The binder covers a mixed surface on thymidylate kinase from Psychrobacter sp., where helices and loops present leucine, methionine and aromatic side chains among charged and polar ones. It is a 69-residue minibinder that meets the target mainly through its second and fourth helices. All structures and binding effects here are computed, not measured.

Target sequence: MSLGKFVSFEGTEGVGKTTAINGLCERLQAQGIEYVRTREPGGSPFAEQLRELLLDTRTQINDDTELLLMFAARSDHLAQVIMPALSAGKWVICDRFIDSTVAYQGYGRGFGNADMLHKIEALIAGFVPRLPDITLWLDLPVAEGMQRAGKRSVADRFEQQQLDFFDRVYQGFEAQQQAQPQRIQRIDAQGEVEQVADRIWQSVSQQL

Starting binder: DVDERIASMSDAELRRLELRAYFNDDSVEPLSDDDAEFYRAFRERYGGDEDGLGALYRVAYELAKRARQ

Backbone model:
Amino acid sequence: MSLGKFVSFEGTEGVGKTTAINGLCERLQAQGIEYVRTREPGGSPFAEQLRELLLDTRTQINDDTELLLMFAARSDHLAQVIMPALSAGKWVICDRFIDSTVAYQGYGRGFGNADMLHKIEALIAGFVPRLPDITLWLDLPVAEGMQRAGKRSVADRFEQQQLDFFDRVYQGFEAQQQAQPQRIQRIDAQGEVEQVADRIWQSVSQQL
Amino acid sequence: DVDERIASMSDAELRRLELRAYFNDDSVEPLSDDDAEFYRAFRERYGGDEDGLGALYRVAYELAKRARQ
Repeated sequence: MSLGKFVSFEGTEGVGKTTAINGLCERLQAQGIEYVRTREPGGSPFAEQLRELLLDTRTQINDDTELLLMFAARSDHLAQVIMPALSAGKWVICDRFIDSTVAYQGYGRGFGNADMLHKIEALIAGFVPRLPDITLWLDLPVAEGMQRAGKRSVADRFEQQQLDFFDRVYQGFEAQQQAQPQRIQRIDAQGEVEQVADRIWQSVSQQL
Repeated sequence: DVDERIASMSDAELRRLELRAYFNDDSVEPLSDDDAEFYRAFRERYGGDEDGLGALYRVAYELAKRARQ
């Protein structure tokens, strides 16, 4: 029995990650490949409790505490769900992982601040003993994502003031891809659902 | 009003709302009927069935506006 493969999906909201994950899972099932579908933050019972704290508007924490909670959830998720599944020969399909933290906390909210990025790098080095075998970075222009969601009027109202944040998040994903080009595969998310599913499968099937 | 409530939220509260949008996750139990009504109205006005891009855009706008003031 071969060891399972760890696949993560990354990208801003609106790129169609859920649809893309569904499509990959259908193809894995058609190939008789067992898999676990999971998400971050969360995925294990304790990590889901930490997710609840992160989402509760009563939670008043600073950026460092938020980052530490993300990594606490990640550590438990790896130990309780991801690594056991991989050792049992199952694939793991994970909605977001470390690259979301770099892009969102590091570049988006953190403005690419070197101190924040160093903290994230140190936490990855110290507490993340297993990286994805492949990370599928779904790349879609924000305007097209808003069109697909039927939210163009929201984008029109606020577009000019939001582009800097989303530009920084994109730069974060781009920086990660440039640093790890063998792990992180940029997937053009433009076009029809089936075309995107085919691009994903082309990248993933090489891992069979 | 949804926009009045957003304008009155603290930065800490907005950060949590931003993560809800980013993860497209409304599973946290509301504290009150007023909170439940707000989250429902917020999702209806800015959210989507399959993703939180509109909601994320709205909250990110508010935080960016405050950072410039």

Each mutant is compared with the parent sequence, meaning the best design so far. Mutations always belong to the binder.

Problem: True or false: R20H, Y22M and D51F together weaken predicted binding.

Solution: True, and the parent sequence stays. On helix 2, binder Tyr22 hydrogen-bonds to target Arg96 and Ser100, whereas methionine keeps only the packing against target Tyr104. His20 also loosens the binder's contact with target Leu55, and position 51 grazes the target either way. The lost hydrogen bonds are a plausible cause, though not an isolated one.

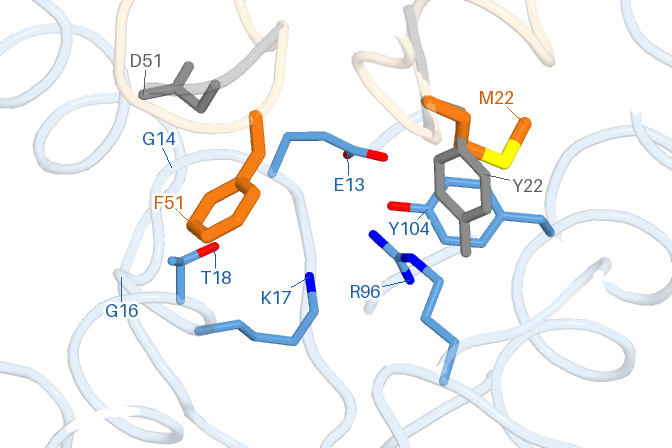
Y22M and D51F with target Glu13, Gly14, Arg96 and Tyr104, showing old side chains in gray, new ones in orange and target residues in blue. Only one of the repeated predictions is pictured each time, with dashes for its possible hydrogen bonds; a bond that most other predictions lack is treated as absent in the text.

Problem: Would R16L, F23T and R68S hurt the binder's modelled grip?

Solution: Yes, predicted binding falls sharply, and no reliable placement emerges. In the parent sequence, Arg16 forms a salt bridge with target Glu66, Phe23 nestles against target Pro41, Leu55 and Met70, and Arg68 hydrogen-bonds to target Gln161. Shorter, uncharged replacements probably cannot reproduce these contacts.

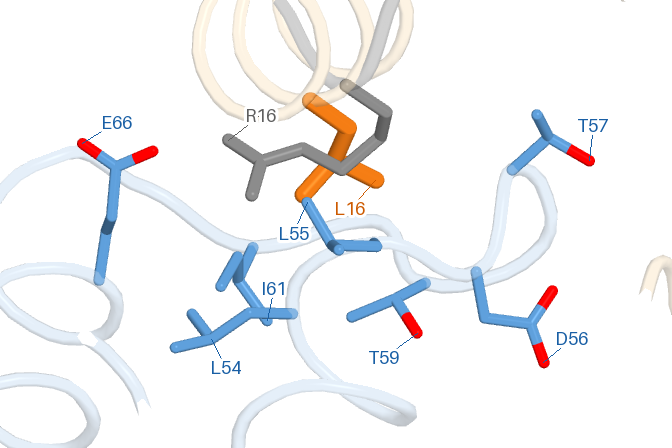
R16L beside target Leu54, Thr57, Ile61 and Glu66.

Problem: How does D3R affect the bound state?

Solution: It is predicted to be destabilised. Binder Asp3, on helix 1, has no lasting contact with the target, and the mutant cannot be placed with confidence. The contacts do not explain this loss.

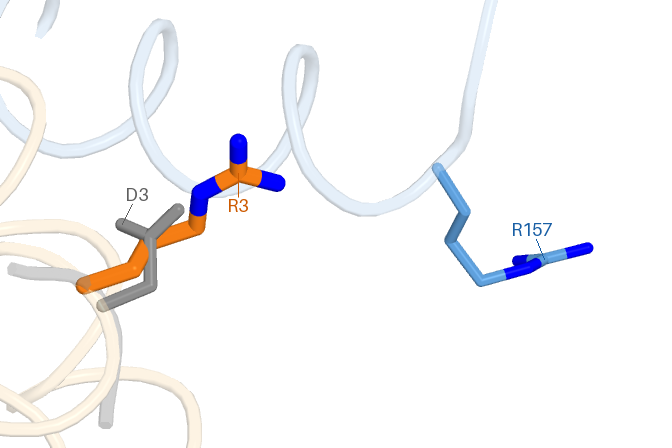
D3R shown with target Arg157.

Problem: If I introduce A21Q, D25L and R68M, does predicted binding go down?

Solution: Yes, it drops steeply, leaving the binder's position uncertain. Binder loop residue Asp25 pairs with target Arg39 and Arg51, which leucine cannot do. Binder Arg68 also gives up its hydrogen-bonding group, while Ala21, which only brushes the target, grows larger. Any of these could contribute.

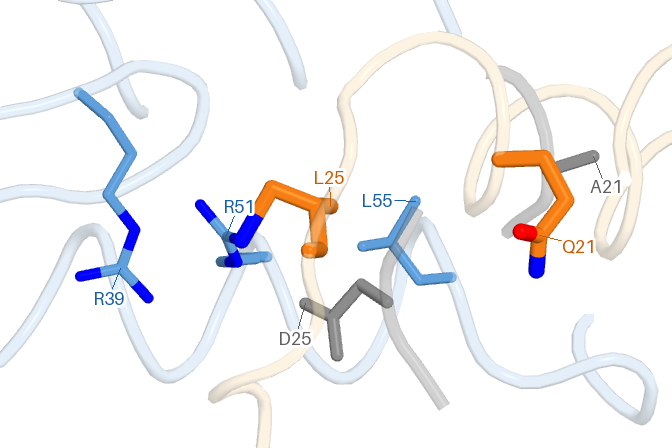
D25L and A21Q with target Arg39, Arg51 and Leu55.

Problem: True or false: R15D with V28D makes a weaker predicted binder.

Solution: False, it is predicted to be stronger, and both mutations enter the parent sequence. On helix 2, binder Arg15 pairs with target Asp63 but sits close to the like charge of target Arg109. Asp15 reverses that arrangement, suggesting that Arg109 is the more useful partner. Binder Asp28 loses valine's packing on target Leu55 and Asp56, but its effect cannot be separated.

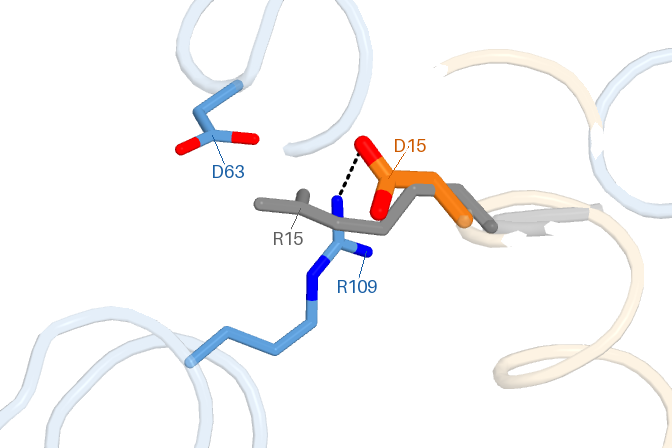
R15D beside target Asp63 and Arg109.

Problem: Would L17H loosen the binder's expected hold?

Solution: Yes, predicted binding is much weaker. Binder Leu17 only skims target Thr57, while histidine presses against it. The binder shifts, and its Glu18 loses both a hydrogen bond and packing with target Tyr104. The new contact may come at the price of displacing helix 2.

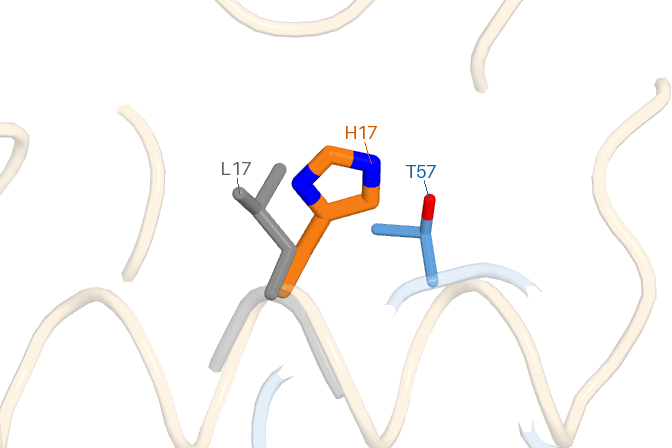
L17H next to target Thr57.

Problem: How would you characterise the impact of F23Y on the bound state?

Solution: The modelled complex is stabilised, and F23Y is carried forward. Tyrosine keeps the ring's contacts with target Pro41, Met70 and Arg96, adding packing on Glu40 and Ser100 and a backbone hydrogen bond with Arg51. A ring with a polar tip seems to suit this partly polar pocket, even though binder Asp25 loses its salt bridge to target Arg51.

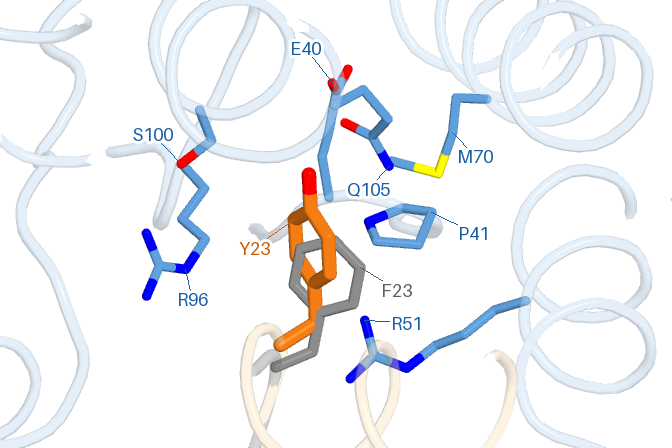
F23Y among target Glu40, Pro41, Arg51, Met70, Arg96 and Ser100.

Problem: So if I introduce Y22A, does computed binding go down?

Solution: Yes, by a lot. Alanine retains the backbone hydrogen bond to target Arg96 and contact with Tyr104, but loses the side-chain hydrogen bonds and packing with target Arg96 and Ser100. Binder Asp15 also loses its salt bridge. This single mutation suggests that Tyr22 anchors the binder's second helix.

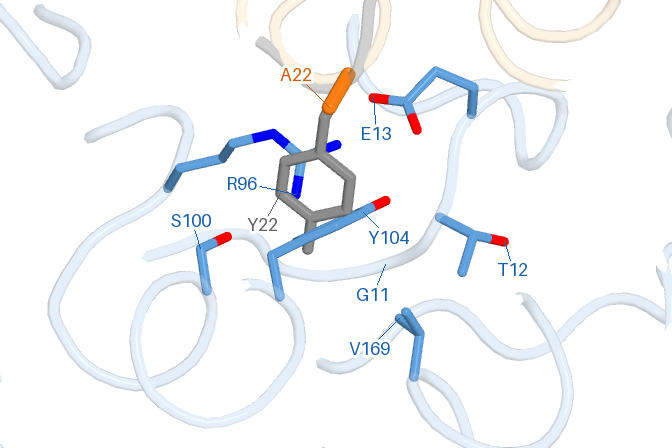
Y22A with target Arg96, Ser100, Tyr104 and Val169.

Problem: True or false: D15R, Y23F and V59F lower predicted affinity.

Solution: True, greatly, and no dependable pose is found. Two mutations undo binder Asp15 and Tyr23, removing the charge that pairs with target Arg109 and the ring's hydroxyl. Yet the starting design docks with Arg15 and Phe23, so added bulk at binder position 59 may matter too, although valine there makes no steady contact.

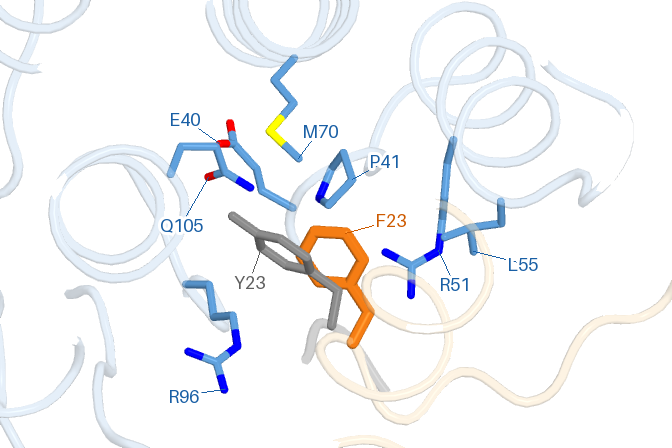
Y23F among target Glu40, Pro41, Met70 and Arg96.

Problem: Would D15K, L19R and S27A hurt the modelled grip?

Solution: Yes, predicted binding weakens severely, with no trustworthy placement. Lysine would put a positive charge near target Arg109, and arginine would bring another to where binder Leu19 meets target Leu54, Leu55 and Tyr104. Alanine cannot make binder Ser27's hydrogen bond to target Arg39. All three look unfavorable, but their shares are unknown.

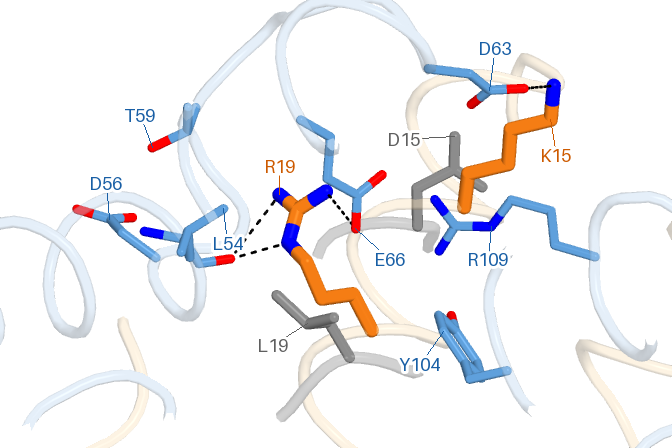
L19R and D15K with target Leu54, Asp63, Tyr104 and Arg109.

Problem: What do Y22Q, Y23F and D51F do to the bound state?

Solution: They are predicted to destabilise it. Binder Gln22 finds a hydrogen bond to target Gln105 but gives up tyrosine's side-chain bonds to Arg96 and Ser100. Binder Phe23 loses target Glu40, Met70, Arg96 and Ser100, and binder Phe51 leaves target Gly14. The new contacts apparently fail to compensate.

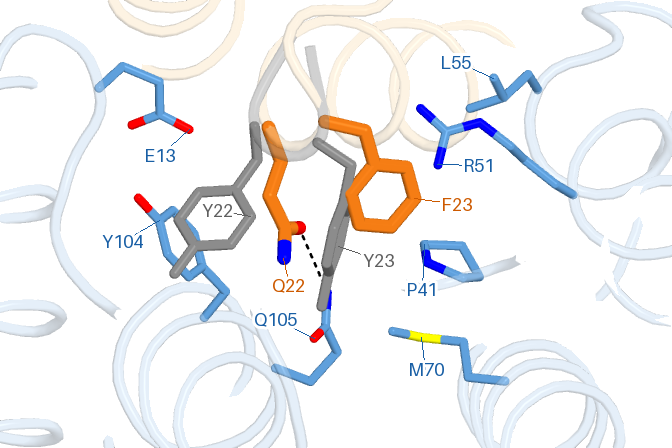
Y23F and Y22Q with target Pro41, Met70, Tyr104 and Gln105.

Problem: If I introduce G54P, does predicted binding fall?

Solution: Yes, it drops. On helix 4, binder Gly54 hardly reaches target Met146 and Val154, whereas proline rests on target Lys151. Hydrogen bonds from binder Gly52 to target Glu13 and binder Ser27 to target Arg39 disappear, perhaps because this parent sequence accommodates the rigid proline poorly.

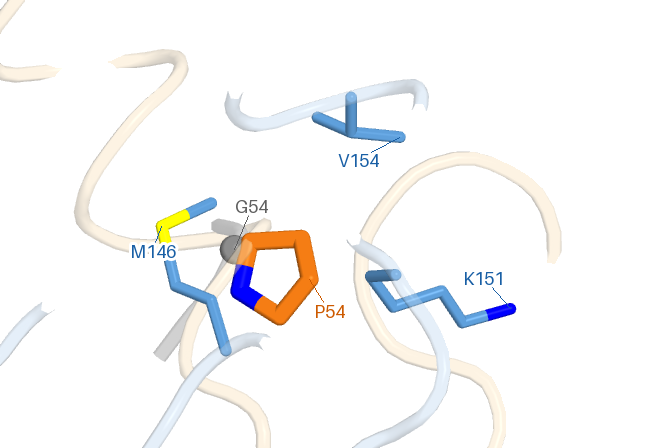
G54P near target Met146, Lys151 and Val154.

Problem: True or false: L19F, N24G and G54P weaken computed binding.

Solution: False, it strengthens, and all three join the parent sequence. Binder Phe19 keeps leucine's partners and also reaches target Glu66 and Met70, plausibly filling the space better. The pose shifts, with binder Tyr23 hydrogen-bonding to target Gln105 and binder Pro54 meeting target Glu13, while position 24 stays marginal. Since G54P alone is unfavorable, its companions either outweigh it or change its setting.

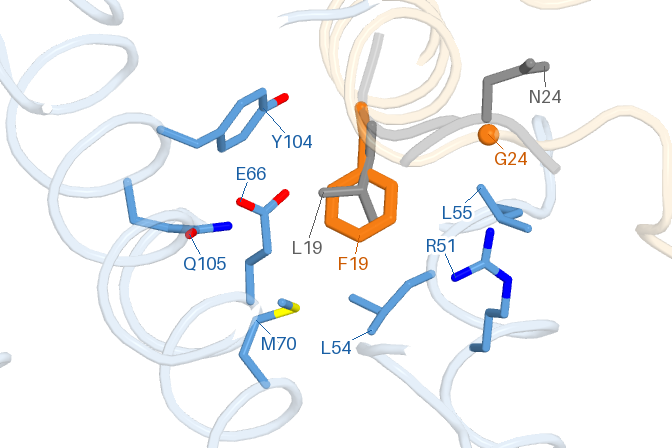
L19F and N24G with target Leu54, Leu55, Glu66, Met70 and Tyr104.

Problem: Would P54D with K65I hurt the binder's expected grip?

Solution: Yes, predicted binding weakens. Aspartate loses proline's contact with target Glu13, whose negative charge may repel it, and binder position 65 has no steady contact before or after. The binder also moves, taking its Phe19 off target Tyr104.

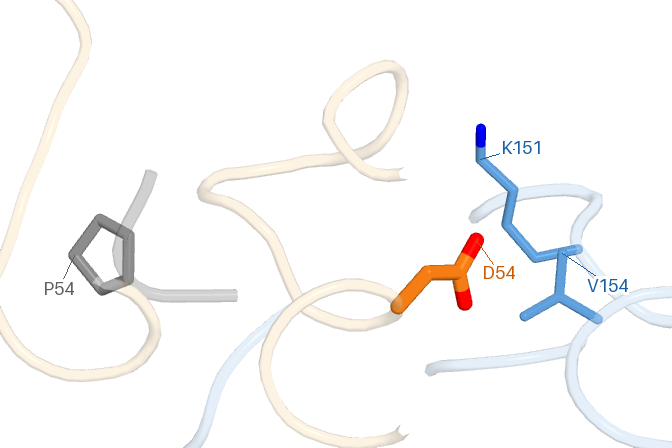
P54D with target Lys151 and Val154, the old binder overlaid on the new pose.

Problem: How would you describe the effect of E29N on the bound state?

Solution: It is destabilised in the prediction. Binder loop residue Glu29 lies against target Glu52, so removing a like charge might seem helpful. However, asparagine loses that contact, the pose shifts, and binder Phe19 no longer packs against target Tyr104. The lost packing may outweigh any electrostatic relief.

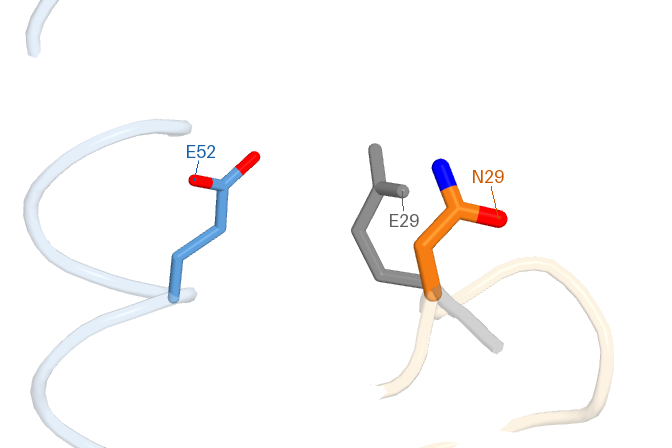
E29N beside target Glu52.

Problem: So if I introduce Y23E and D35Q, does modelled binding go down?

Solution: Yes, dramatically, and no convincing complex forms. Glutamate probably cannot replace the ring of binder Tyr23 against target Pro41, Met70 and Tyr104. Changing binder Asp35, which hydrogen-bonds to target Thr57 from helix 3, may add to the cost.

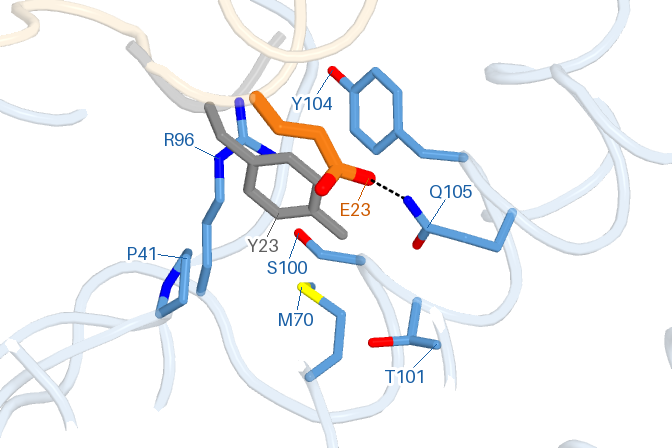
Y23E among target Pro41, Met70, Arg96, Tyr104 and Gln105.

Problem: True or false: D35H makes a weaker predicted binder.

Solution: True. Histidine still touches target Thr57 but lacks the hydrogen bond made by binder Asp35. A compact acceptor appears to suit that threonine better than a ring does.

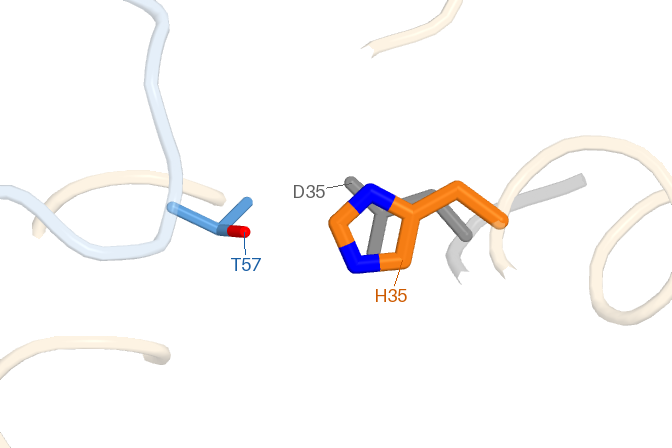
D35H next to target Thr57.

Problem: Would Y23R with D28E hurt the computed grip?

Solution: Yes, predicted binding is far weaker, and the placement is unresolved. Arginine would replace binder Tyr23's ring with a positive charge near target Arg96. Binder Asp28 by now pairs with target Arg39 and Arg51, and the longer glutamate might disturb that geometry.

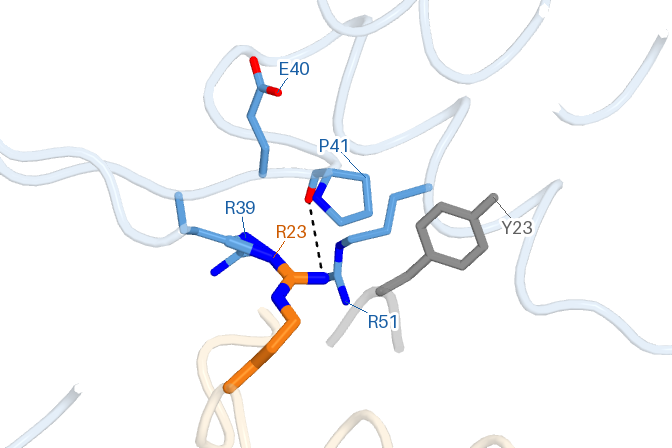
Y23R with target Arg39, Glu40, Pro41 and Arg51, the old binder overlaid on the new pose.

The best design carries R15D, L19F, F23Y, N24G, V28D and G54P. It is predicted to bind far better than the start, with a confidently modelled interface.

Final binder: DVDERIASMSDAELDRLEFRAYYGDDSDEPLSDDDAEFYRAFRERYGGDEDGLPALYRVAYELAKRARQ

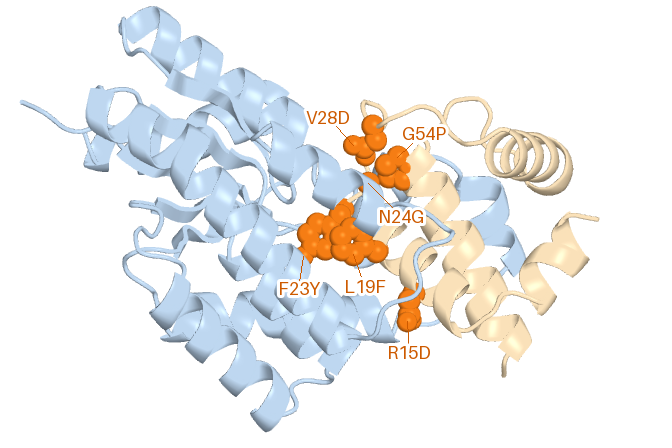
The final complex, with the target in pale blue, the binder in pale orange and side chains that differ from the start as orange spheres.

The predictions favor an aromatic cluster on the binder's second helix. Tyrosine at 22 hydrogen-bonds to target Arg96 and Ser100, and tyrosine at 23 fits among target Pro41, Met70 and Gln105. Single mutations support both choices. Phenylalanine at 19, against target Leu54, Leu55 and Met70, is supported only in combination, as is proline at 54.

Around this cluster, the favored design matches the target's polar groups. Binder Asp15 and Glu18 pair with target Arg109, binder Arg16 with target Glu66, and binder Asp25 and Asp28 with target Arg39, while binder Asp35 hydrogen-bonds to target Thr57. The predictions argue against removing either tyrosine ring, putting charges into the aromatic cluster, or placing histidine at binder position 17 or 35. Even peripheral mutations such as D3R and E29N can cost predicted binding.